How does an antibody grip a surface that mixes oily side chains, acidic groups and exposed backbone? That is the problem posed by the helix and strand residues of this site on a DUF3024 domain-containing protein from Vibrio: nonpolar patches need cover, while polar groups need partners to replace the water they lose. Every structure here is computed, and every effect is judged from a predicted interface rather than measured.

The target: MISELEWRRITKRAEELCHYRNESVPVAQGKACFDFGETHVVFSKAVFSVDSMHCSHMYDVAKLIFYKDKREWRLFVRRLSTNNEQPEWKPHTSTPRSQDPIQLIELIEKDKEECIWV

The starting antibody Fv: VH: QVQLQQSGPRLVRPSQTLSLTCAISGDSISRGVDIWSWIRQSPSRGLEWLGRTLVFGFGLDDYAVSVKSRITVNPDTSRNQFTLQLNSVTPEDTALYYCARVRYRRNGQYYGFDYWGQGTLVTVSS VL: QSALTQPASVSGSPGQSITISCTGTSSDVGNLNYASWYQQHPDKAPKVLLYEVSKRPSGVSSRFSGSKSGNTASLTISGLQAEDQADYHCSSVASSGELVFGGGTKLTVL

A model of the two together, with the target as the first chain:
């Protein structure tokens, strides 16, 4: 089980990611946000309408899933299939897993391969 | 269960700053794309939206023109709350103040203000 | 000078249907696609009844319905009940992004 203290550490780091990205990237390109459940964290871009009051669409870009049996976190990114079917979650090619979820969040933030936020 | 609990002074003197706090329980202010607003109500003007924050939504925070020069709405994610500061108050600012939330779902469905605080009656007088 | 005009009061008898109007008085708020309706009992915070003109949140009775035509949104309450006696507020979004409320309508159930 993921402890309350570990969850606060994870959510604080996710908050920092969203804060820094939204501070430096125009929100017209989508507001970075996150959500979480019992065993996962999802990062998304939210597109707001011209009136700034209505979120017209959300695009999930990355998620972390905790596998209790393996005691590890796995990083998935959202990709369109080559035949234009529904987008699907695929493991991150260079860093698909870690025991430290903060390392994976830092990878999502840096996005060196430019494959997560775009 | 989500609850919005307000706190702050009920009497403020003219020219001072009105400060109110809205604390959230049962959910995180930081998650999703929630819009956190302050709304006030008076007999002469009815319900009046004052401003909003979209926590980490730089450029999307906004305020009503009538108060824009005097108002700040600030999130405090470490305490899971947000605040209203209204500077240079006059008796015209006497009202029942509410905090409220708008939440969107992944399909873009807009729910309006689905949770409201309990209200804080603020009187501005000498 | 409200940008949304509601009648100050409306009344009806138990079992009847009534309609409360909300009219945008300027081009800035005449787009009522985001019209919402709130019910407020005395000494209580408002409660959302309808959003996006006609959509009802979970737990709100199907007796409440909404529509729009031109620059006017309407809330219809069918089968009036004593507990429907309350204030009703409409809201919309101005072109500036500001949220605006109507002046409110007091519904009396006779």
């Amino acid at each position: 089980m993921i402890s309350e203290l570990e969850w606060r550490r994870i959510t604080k780091r996710a908050e920092e990611l969203c804060h820094y990205r939204n501070e430096s990237v125009p929100v017209a390109q989508g507001k970075a946000c996150f959500d979480f459940g019992e065993t996962h964290v999802v990062f998304s871009k939210a597109v707001f309408s011209v009136d700034s009051m209505h979120c017209s669409h959300m695009y999930d870009v990355a998620k972390l899933i905790f596998y209790k049996d393996k005691r590890e976190w796995r990083l998935f990114v959202r990709r369109l299939s080559t035949n234009n079917e529904q987008p699907e979650w695929k493991p991150h090619t260079s860093t698909p897993r870690s025991q430290d979820p903060i390392q994976l969040i830092e990878l999502i933030e840096k996005d060196k391969e430019e494959c997560i936020w775009v | 269960q989500v609850q919005l609990q307000q706190s702050g002074p009920r009497l403020v003197r003219p020219s001072q700053t009105l400060s109110l706090t809205c604390a959230i329980s049962g959910d995180s202010i930081s998650r999703g794309v929630d819009i956190w607003s302050w709304i006030r109500q008076s007999p002469s003007r009815g319900l009046e939206w004052l401003g909003r924050t979209l926590v980490f939504g730089f450029g999307l925070d906004d305020y009503a023109v009538s108060v824009k020069s005097r108002i700040t709405v600030n999130p405090d994610t470490s305490r899971n709350q947000f605040t209203l500061q209204l500077n240079s108050v006059t008796p015209e600012d006497t009202a029942l103040y509410y905090c409220a939330r708008v939440r969107y779902r992944r399909n873009g469905q807009y729910y309006g203000f689905d949770y409201w605080g309990q209200g804080t009656l603020v009187t501005v007088s000498s | 000078q409200s940008a949304l005009t509601q009648p100050a009061s409306v009344s009806g008898s138990p079992g009847q249907s009534i309609t409360i109007s909300c009219t945008g008085t300027s081009s800035d708020v005449g787009n009522l696609n985001y019209a919402s309706w709130y019910q407020q009992h005395p000494d209580k915070a408002p409660k959302v009844l309808l959003y996006e003109v006609s959509k009802r949140p979970s737990g709100v009775s199907s007796r409440f319905s909404g529509s729009k035509s031109g620059n006017t949104a309407s809330l219809t309450i069918s089968g009036l009940q004593a507990e429907d006696q309350a204030d009703y507020h409409c809201s919309s979004v101005a072109s500036s992004g500001e949220l605006v409320f109507g002046g409110g309508t007091k519904l009396t159930v006779l």

Numbering runs sequentially along each chain. Antibody residues are marked heavy or light, and each round edits the incumbent, the best design so far.

## Round 1: heavy 104

Is binding lost with heavy Tyr104Val? No, it is predicted to improve, and this variant becomes the incumbent.

The tyrosine, in CDR-H3, hydrogen-bonds to the backbone of target Met53 and His54 and lies against target His54 and Cys55. Valine keeps only the Cys55 contact. Losing interactions does not explain a gain, though a compact side chain may fit here more easily.

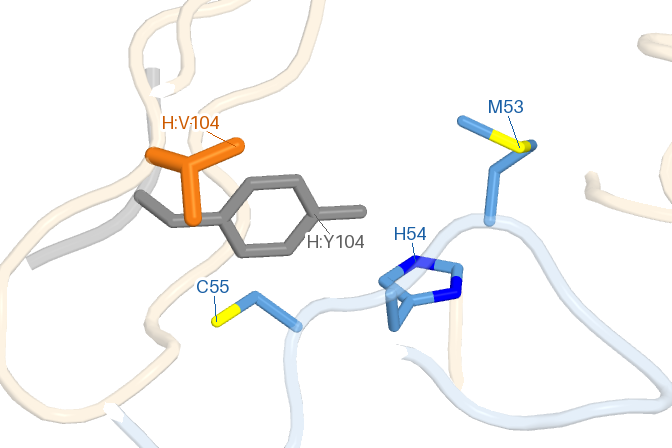
Heavy Tyr104Val, with the old side chain gray, the new one orange, and target Met53, His54 and Cys55 blue. These views use one predicted model apiece and draw its polar contacts as dashes; the text counts only contacts that most of the models share.

## Round 2: light 34

Would the light Tyr34Leu variant bind less well than the incumbent? Yes, less well in the prediction, so it is dropped.

Either side chain at this CDR-L1 position meets target His54, but with leucine, heavy Ile35 loses touch with target Met53. Perhaps the flat ring helps arrange the neighboring loops.

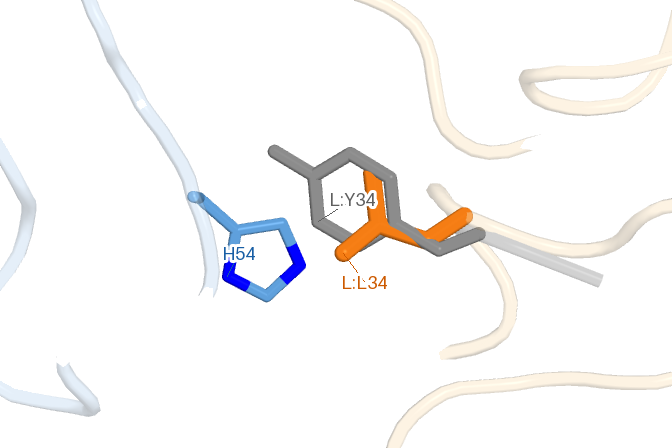
Light Tyr34Leu beside target His54.

## Round 3: heavy 35 and 58

Would you call heavy Ile35Ala + heavy Phe58Pro a gain or a loss for binding? Seemingly a large loss, as computed, and the incumbent stays.

Beforehand, heavy Ile35 in CDR-H1 touches target Met53, and heavy Phe58 in CDR-H2 covers the target's helical His19, Asn22 and Glu23. The variant cannot be placed reliably on the target. Proline removes a broad ring and constrains the backbone, making it a suspect, but either edit could be responsible.

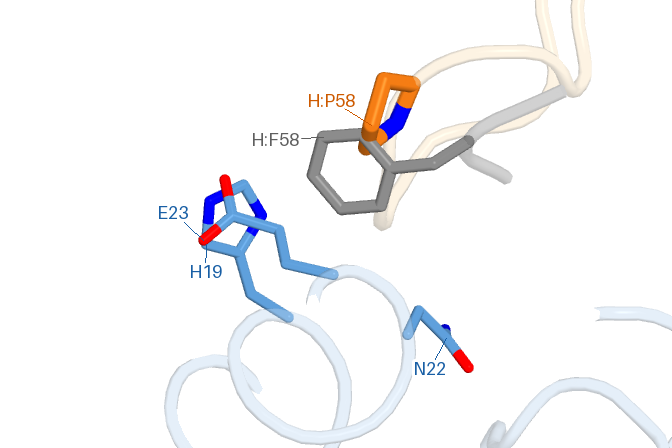
Heavy Phe58Pro with target His19, Asn22 and Glu23.

## Round 4: heavy 106 and light 95

If heavy Arg106Ser + light Ser95Gly were the only differences, would binding remain the same? No, it is expected to fall sharply, and neither edit is kept.

Heavy Arg106 in CDR-H3 forms a salt bridge with target Asp60, while light Ser95 in CDR-L3 only grazes target Asp51 and Ser52. No dependable complex emerges after editing. Serine cannot replace the charge pair, and glycine may also loosen its loop.

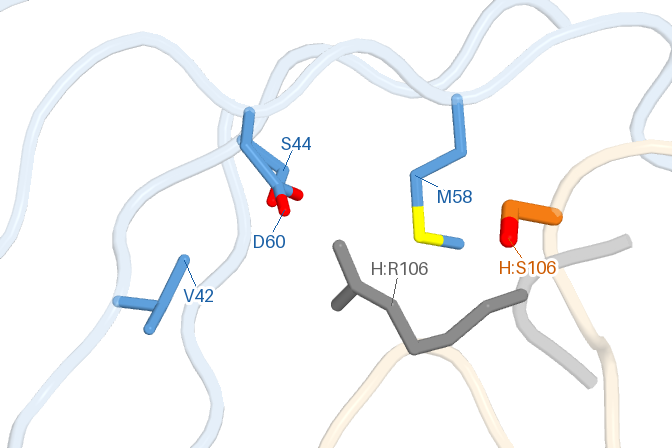
Heavy Arg106Ser with target Val42, Ser44, Met58 and Asp60.

## Round 5: heavy 35 and 111

Is binding lost with heavy Ile35Glu + heavy Tyr111Leu? No, the prediction shows a gain, and both edits are carried forward.

Heavy 35 gives up its contact with target Met53, and heavy 111 in CDR-H3 has no lasting target contact before or after. Elsewhere, heavy Arg52 stops packing against target Met53, but heavy Val33 gains contact with target Cys55. New hydrogen bonds join the backbones of heavy Arg106 and target Met58, and link heavy Tyr110 to the target Cys55 backbone. The benefit therefore looks indirect, and we cannot assign it to either edit alone.

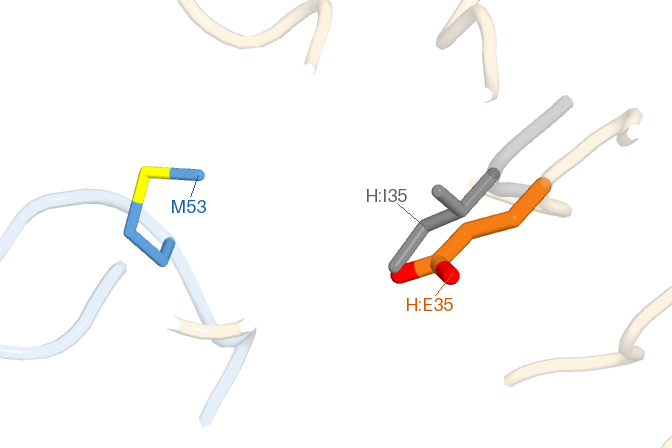
Heavy Ile35Glu near target Met53.

## Round 6: light 34 and 95

Would light Tyr34Pro + light Ser95Gly bind less well than the incumbent? Yes, far less well as modelled, so the pair is discarded.

The tyrosine rests against target His54 and the serine brushes target Asp51, but the variant's placement is uncertain. Proline restricts a backbone and glycine frees it, so either could disturb the light loops. Light Ser95Gly has now appeared in two large losses, though never alone.

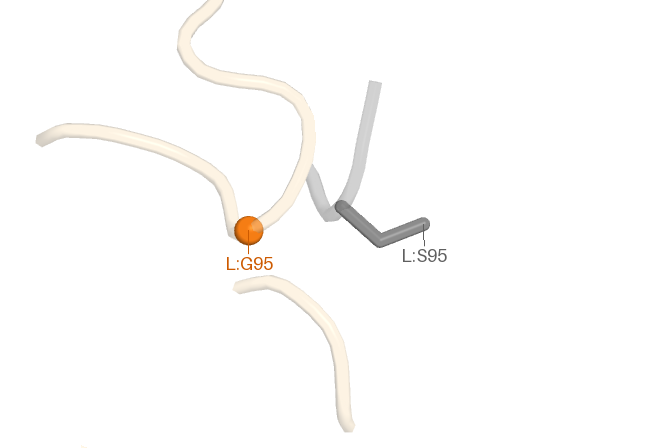
Light Ser95Gly, with no target residue near enough to draw.

## Round 7: heavy 32

Is heavy Gly32Leu a gain or a loss for binding, in your view? Seemingly neither: the prediction is a wash, and the incumbent keeps its glycine.

Both versions of this CDR-H1 residue hydrogen-bond to target Phe34, backbone to backbone. Leucine also reaches target Asp35 and Met58 without evident benefit, suggesting that the backbone bond is what counts.

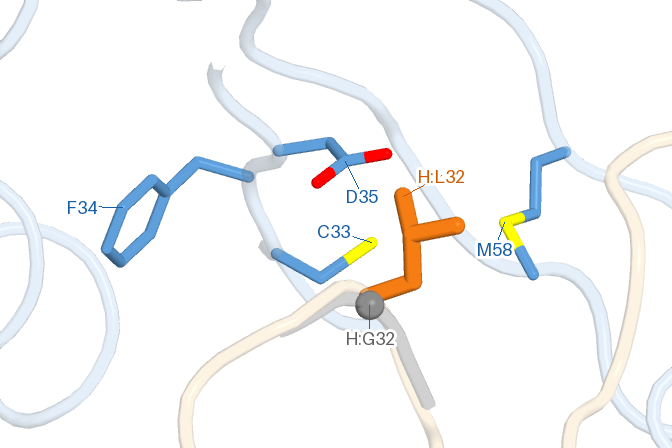
Heavy Gly32Leu with target Cys33, Phe34, Asp35 and Met58.

## Round 8: heavy 52

If heavy Arg52Val were the only difference, would binding remain the same? No, predicted binding drops steeply, and arginine stays.

From CDR-H2, arginine donates a hydrogen bond to the backbone of target Met53. Valine, short and without a side-chain donor, scarcely reaches that residue. Heavy Leu60 also loses target Val27, and heavy Val104 loses target Cys55, so the arginine probably helps seat the wider interface.

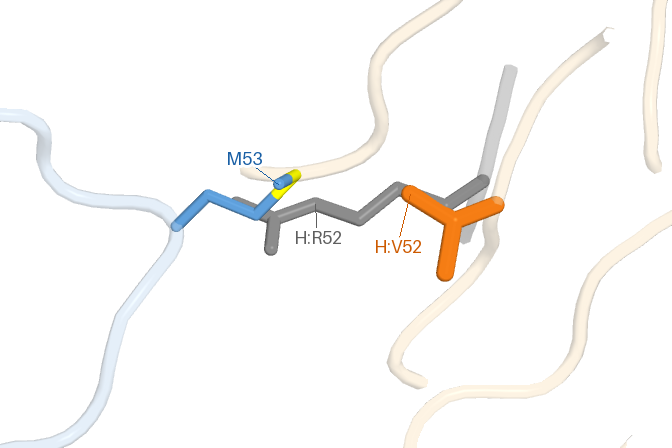
Heavy Arg52Val beside target Met53.

## Round 9: heavy 60 and 110

Is binding lost with heavy Leu60Phe + heavy Tyr110Ser? Yes, computed binding declines greatly, and the incumbent stands.

In CDR-H2, phenylalanine retains leucine's contacts with target Val27 and Phe48 and trades target Ser52 for Met53. In CDR-H3, serine loses tyrosine's packing against target His54 and Cys55, along with its bond to the Cys55 backbone. Heavy Phe58 also parts from target Glu23. The missing tyrosine is a plausible cause, though added bulk at heavy 60 may contribute.

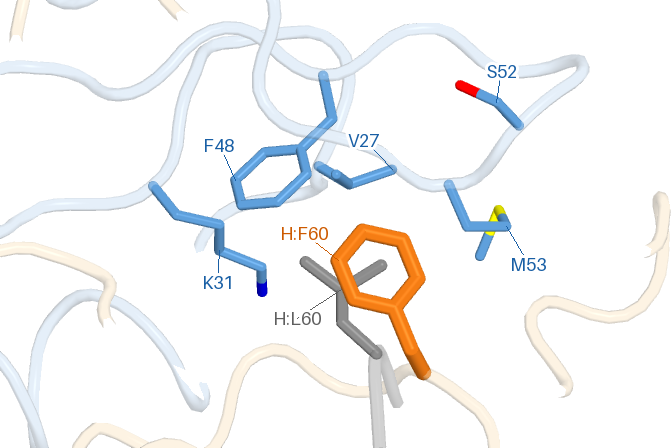
Heavy Leu60Phe among target Val27, Lys31, Phe48, Ser52 and Met53.

## Round 10: heavy 108

Would the heavy Gly108Asp variant bind less well than the incumbent? Yes, much less well by prediction, so it is set aside.

This CDR-H3 glycine skims the target from His54 through His57. With aspartate, no trustworthy arrangement is found. The loop may need glycine's unusual backbone angles, or may lack room for a charged side chain.

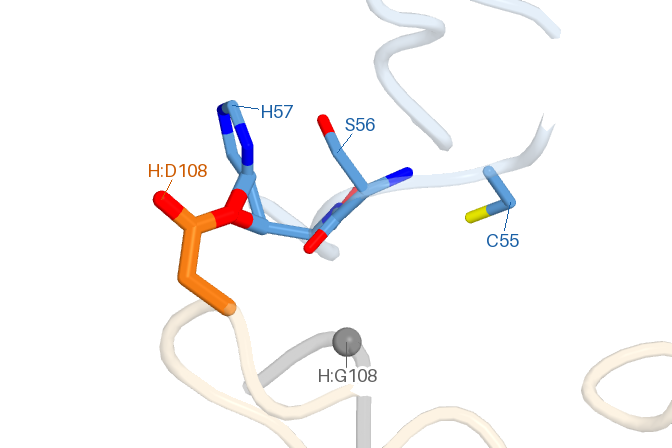
Heavy Gly108Asp with target Cys55, Ser56 and His57.

## Round 11: heavy 52 and 58

Would you judge heavy Arg52Ser + heavy Phe58Arg a gain or a loss? Seemingly a severe loss of predicted binding, and neither edit survives.

The pair removes both the donor to the target Met53 backbone and the ring over target His19, Asn22 and Glu23, leaving the complex poorly defined. Round 8 suggests that losing heavy Arg52 could suffice, so the separate cost at heavy 58 remains unknown.

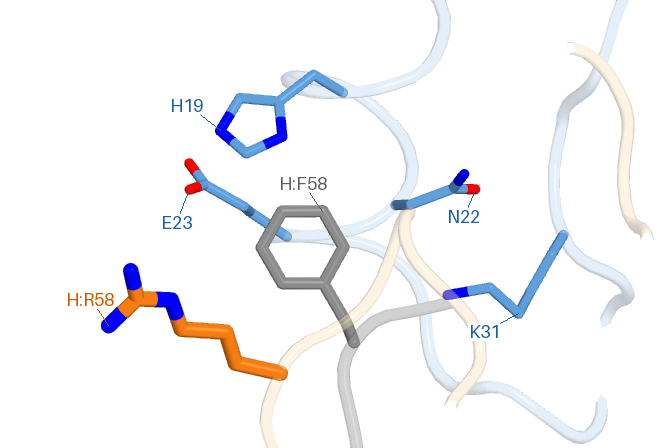
Heavy Phe58Arg with target His19, Asn22, Glu23 and Lys31.

## Round 12: heavy 31 and 54

With only heavy Arg31Glu + heavy Leu54Val changed, would binding remain the same? No, it is expected to decrease greatly, and the incumbent holds.

Heavy Arg31 in CDR-H1 lies along target Asp35 and Phe36, forming a salt bridge to the first and a hydrogen bond to the second's backbone. Heavy Leu54 in CDR-H2 meets target Phe48. The variant has no reliable geometry to inspect, but glutamate could repel target Asp35, and valine might fall short of target Phe48.

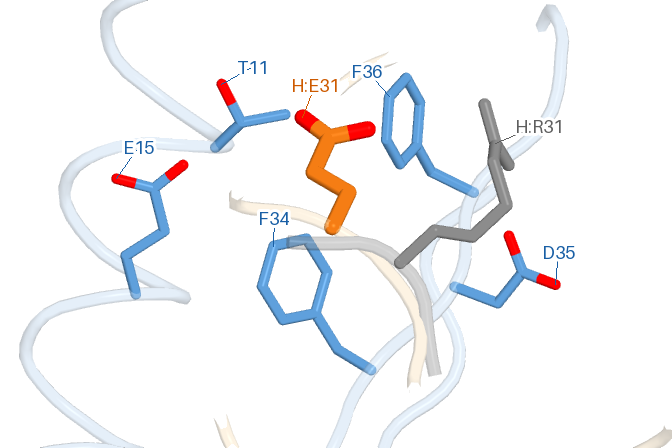
Heavy Arg31Glu, laid onto the earlier design's pose, with target Thr11, Glu15, Phe34, Asp35 and Phe36.

## Round 13: heavy 32 and 107

Is binding lost with heavy Gly32Val + heavy Asn107Gln? Yes, modelled binding declines sharply, and both edits are dropped.

The glycine bonds to the target Phe34 backbone, while the CDR-H3 asparagine sits at the fringe of target Ser56 and His57. How the variant would dock is unclear. Because leucine is tolerated at heavy 32, size alone is a poor explanation. Valine's branching next to the backbone may matter, or the longer glutamine may.

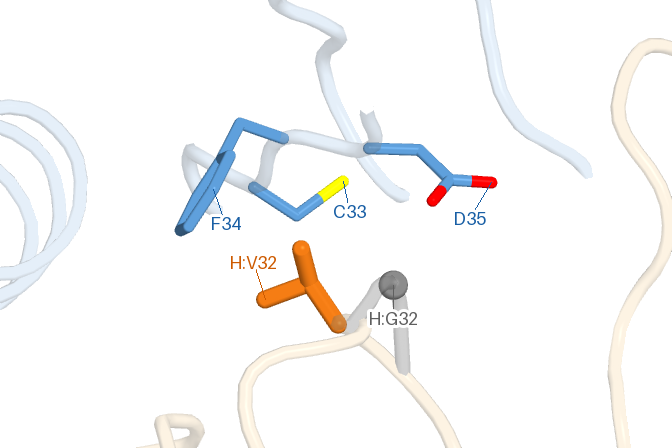
Heavy Gly32Val with target Cys33, Phe34 and Asp35.

## Round 14: heavy 105 and light 34

Would heavy Arg105Gln + light Tyr34Phe bind less well than the incumbent? No, it is predicted to bind better, and it takes the incumbent's place.

Heavy 105 in CDR-H3 only brushes target Met58 in either form, and light 34 loses its steady contact with target His54. Meanwhile, target Lys31 gains a hydrogen bond with the heavy Gly57 backbone and contact with heavy Leu60. This suggests a resettling of the interface, for which either edit could be responsible.

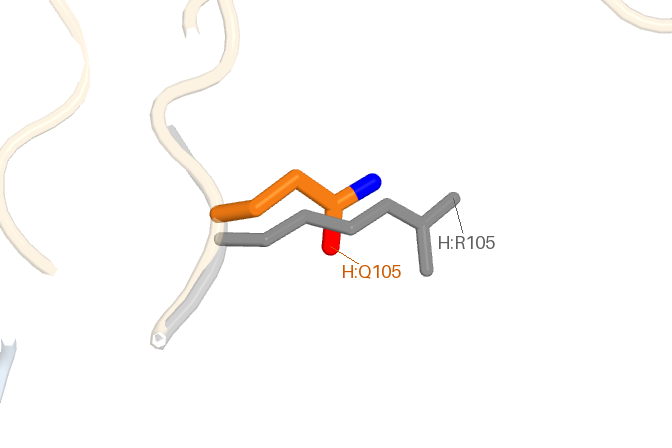
Heavy Arg105Gln, with no target residue near enough to draw.

## What does this target want?

The best design carries heavy Ile35Glu + heavy Tyr104Val + heavy Arg105Gln + heavy Tyr111Leu + light Tyr34Phe. It is predicted to bind far better than the start, and its interface is modelled with confidence.

Its sequence: VH: QVQLQQSGPRLVRPSQTLSLTCAISGDSISRGVDEWSWIRQSPSRGLEWLGRTLVFGFGLDDYAVSVKSRITVNPDTSRNQFTLQLNSVTPEDTALYYCARVRVQRNGQYLGFDYWGQGTLVTVSS VL: QSALTQPASVSGSPGQSITISCTGTSSDVGNLNFASWYQQHPDKAPKVLLYEVSKRPSGVSSRFSGSKSGNTASLTISGLQAEDQADYHCSSVASSGELVFGGGTKLTVL

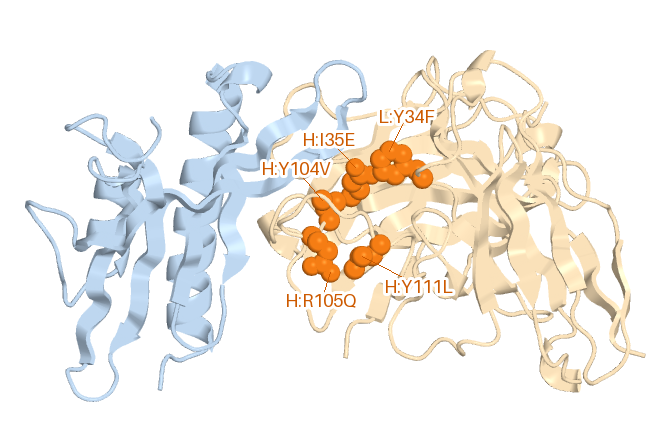
The whole final complex, with the target pale blue, the antibody pale orange and the changed side chains as orange spheres.

The predictions favor an interface carried by the heavy chain. Aromatic heavy Phe56 and Phe58 cover the target helix around His19, while aliphatic heavy Val33, Leu54 and Leu60 gather around target Phe48. Positive heavy Arg31 and Arg106 pair with target Asp35 and Asp60, and heavy Ser30 bonds to target Glu15. Heavy Gly32 and Tyr110 engage the target's backbone. Much of this rests on modelled contacts and paired edits.

Single edits speak more directly, favoring compact valine at heavy 104, arginine at heavy 52 and glycine at heavy 108. An aromatic ring also seems preferred at light 34. The predictions argue against removing the arginines that face acids, stripping rings from the interface, or putting proline at the loop positions tried. They also counsel care with residues that hardly meet the target, since these may shape the loops that do.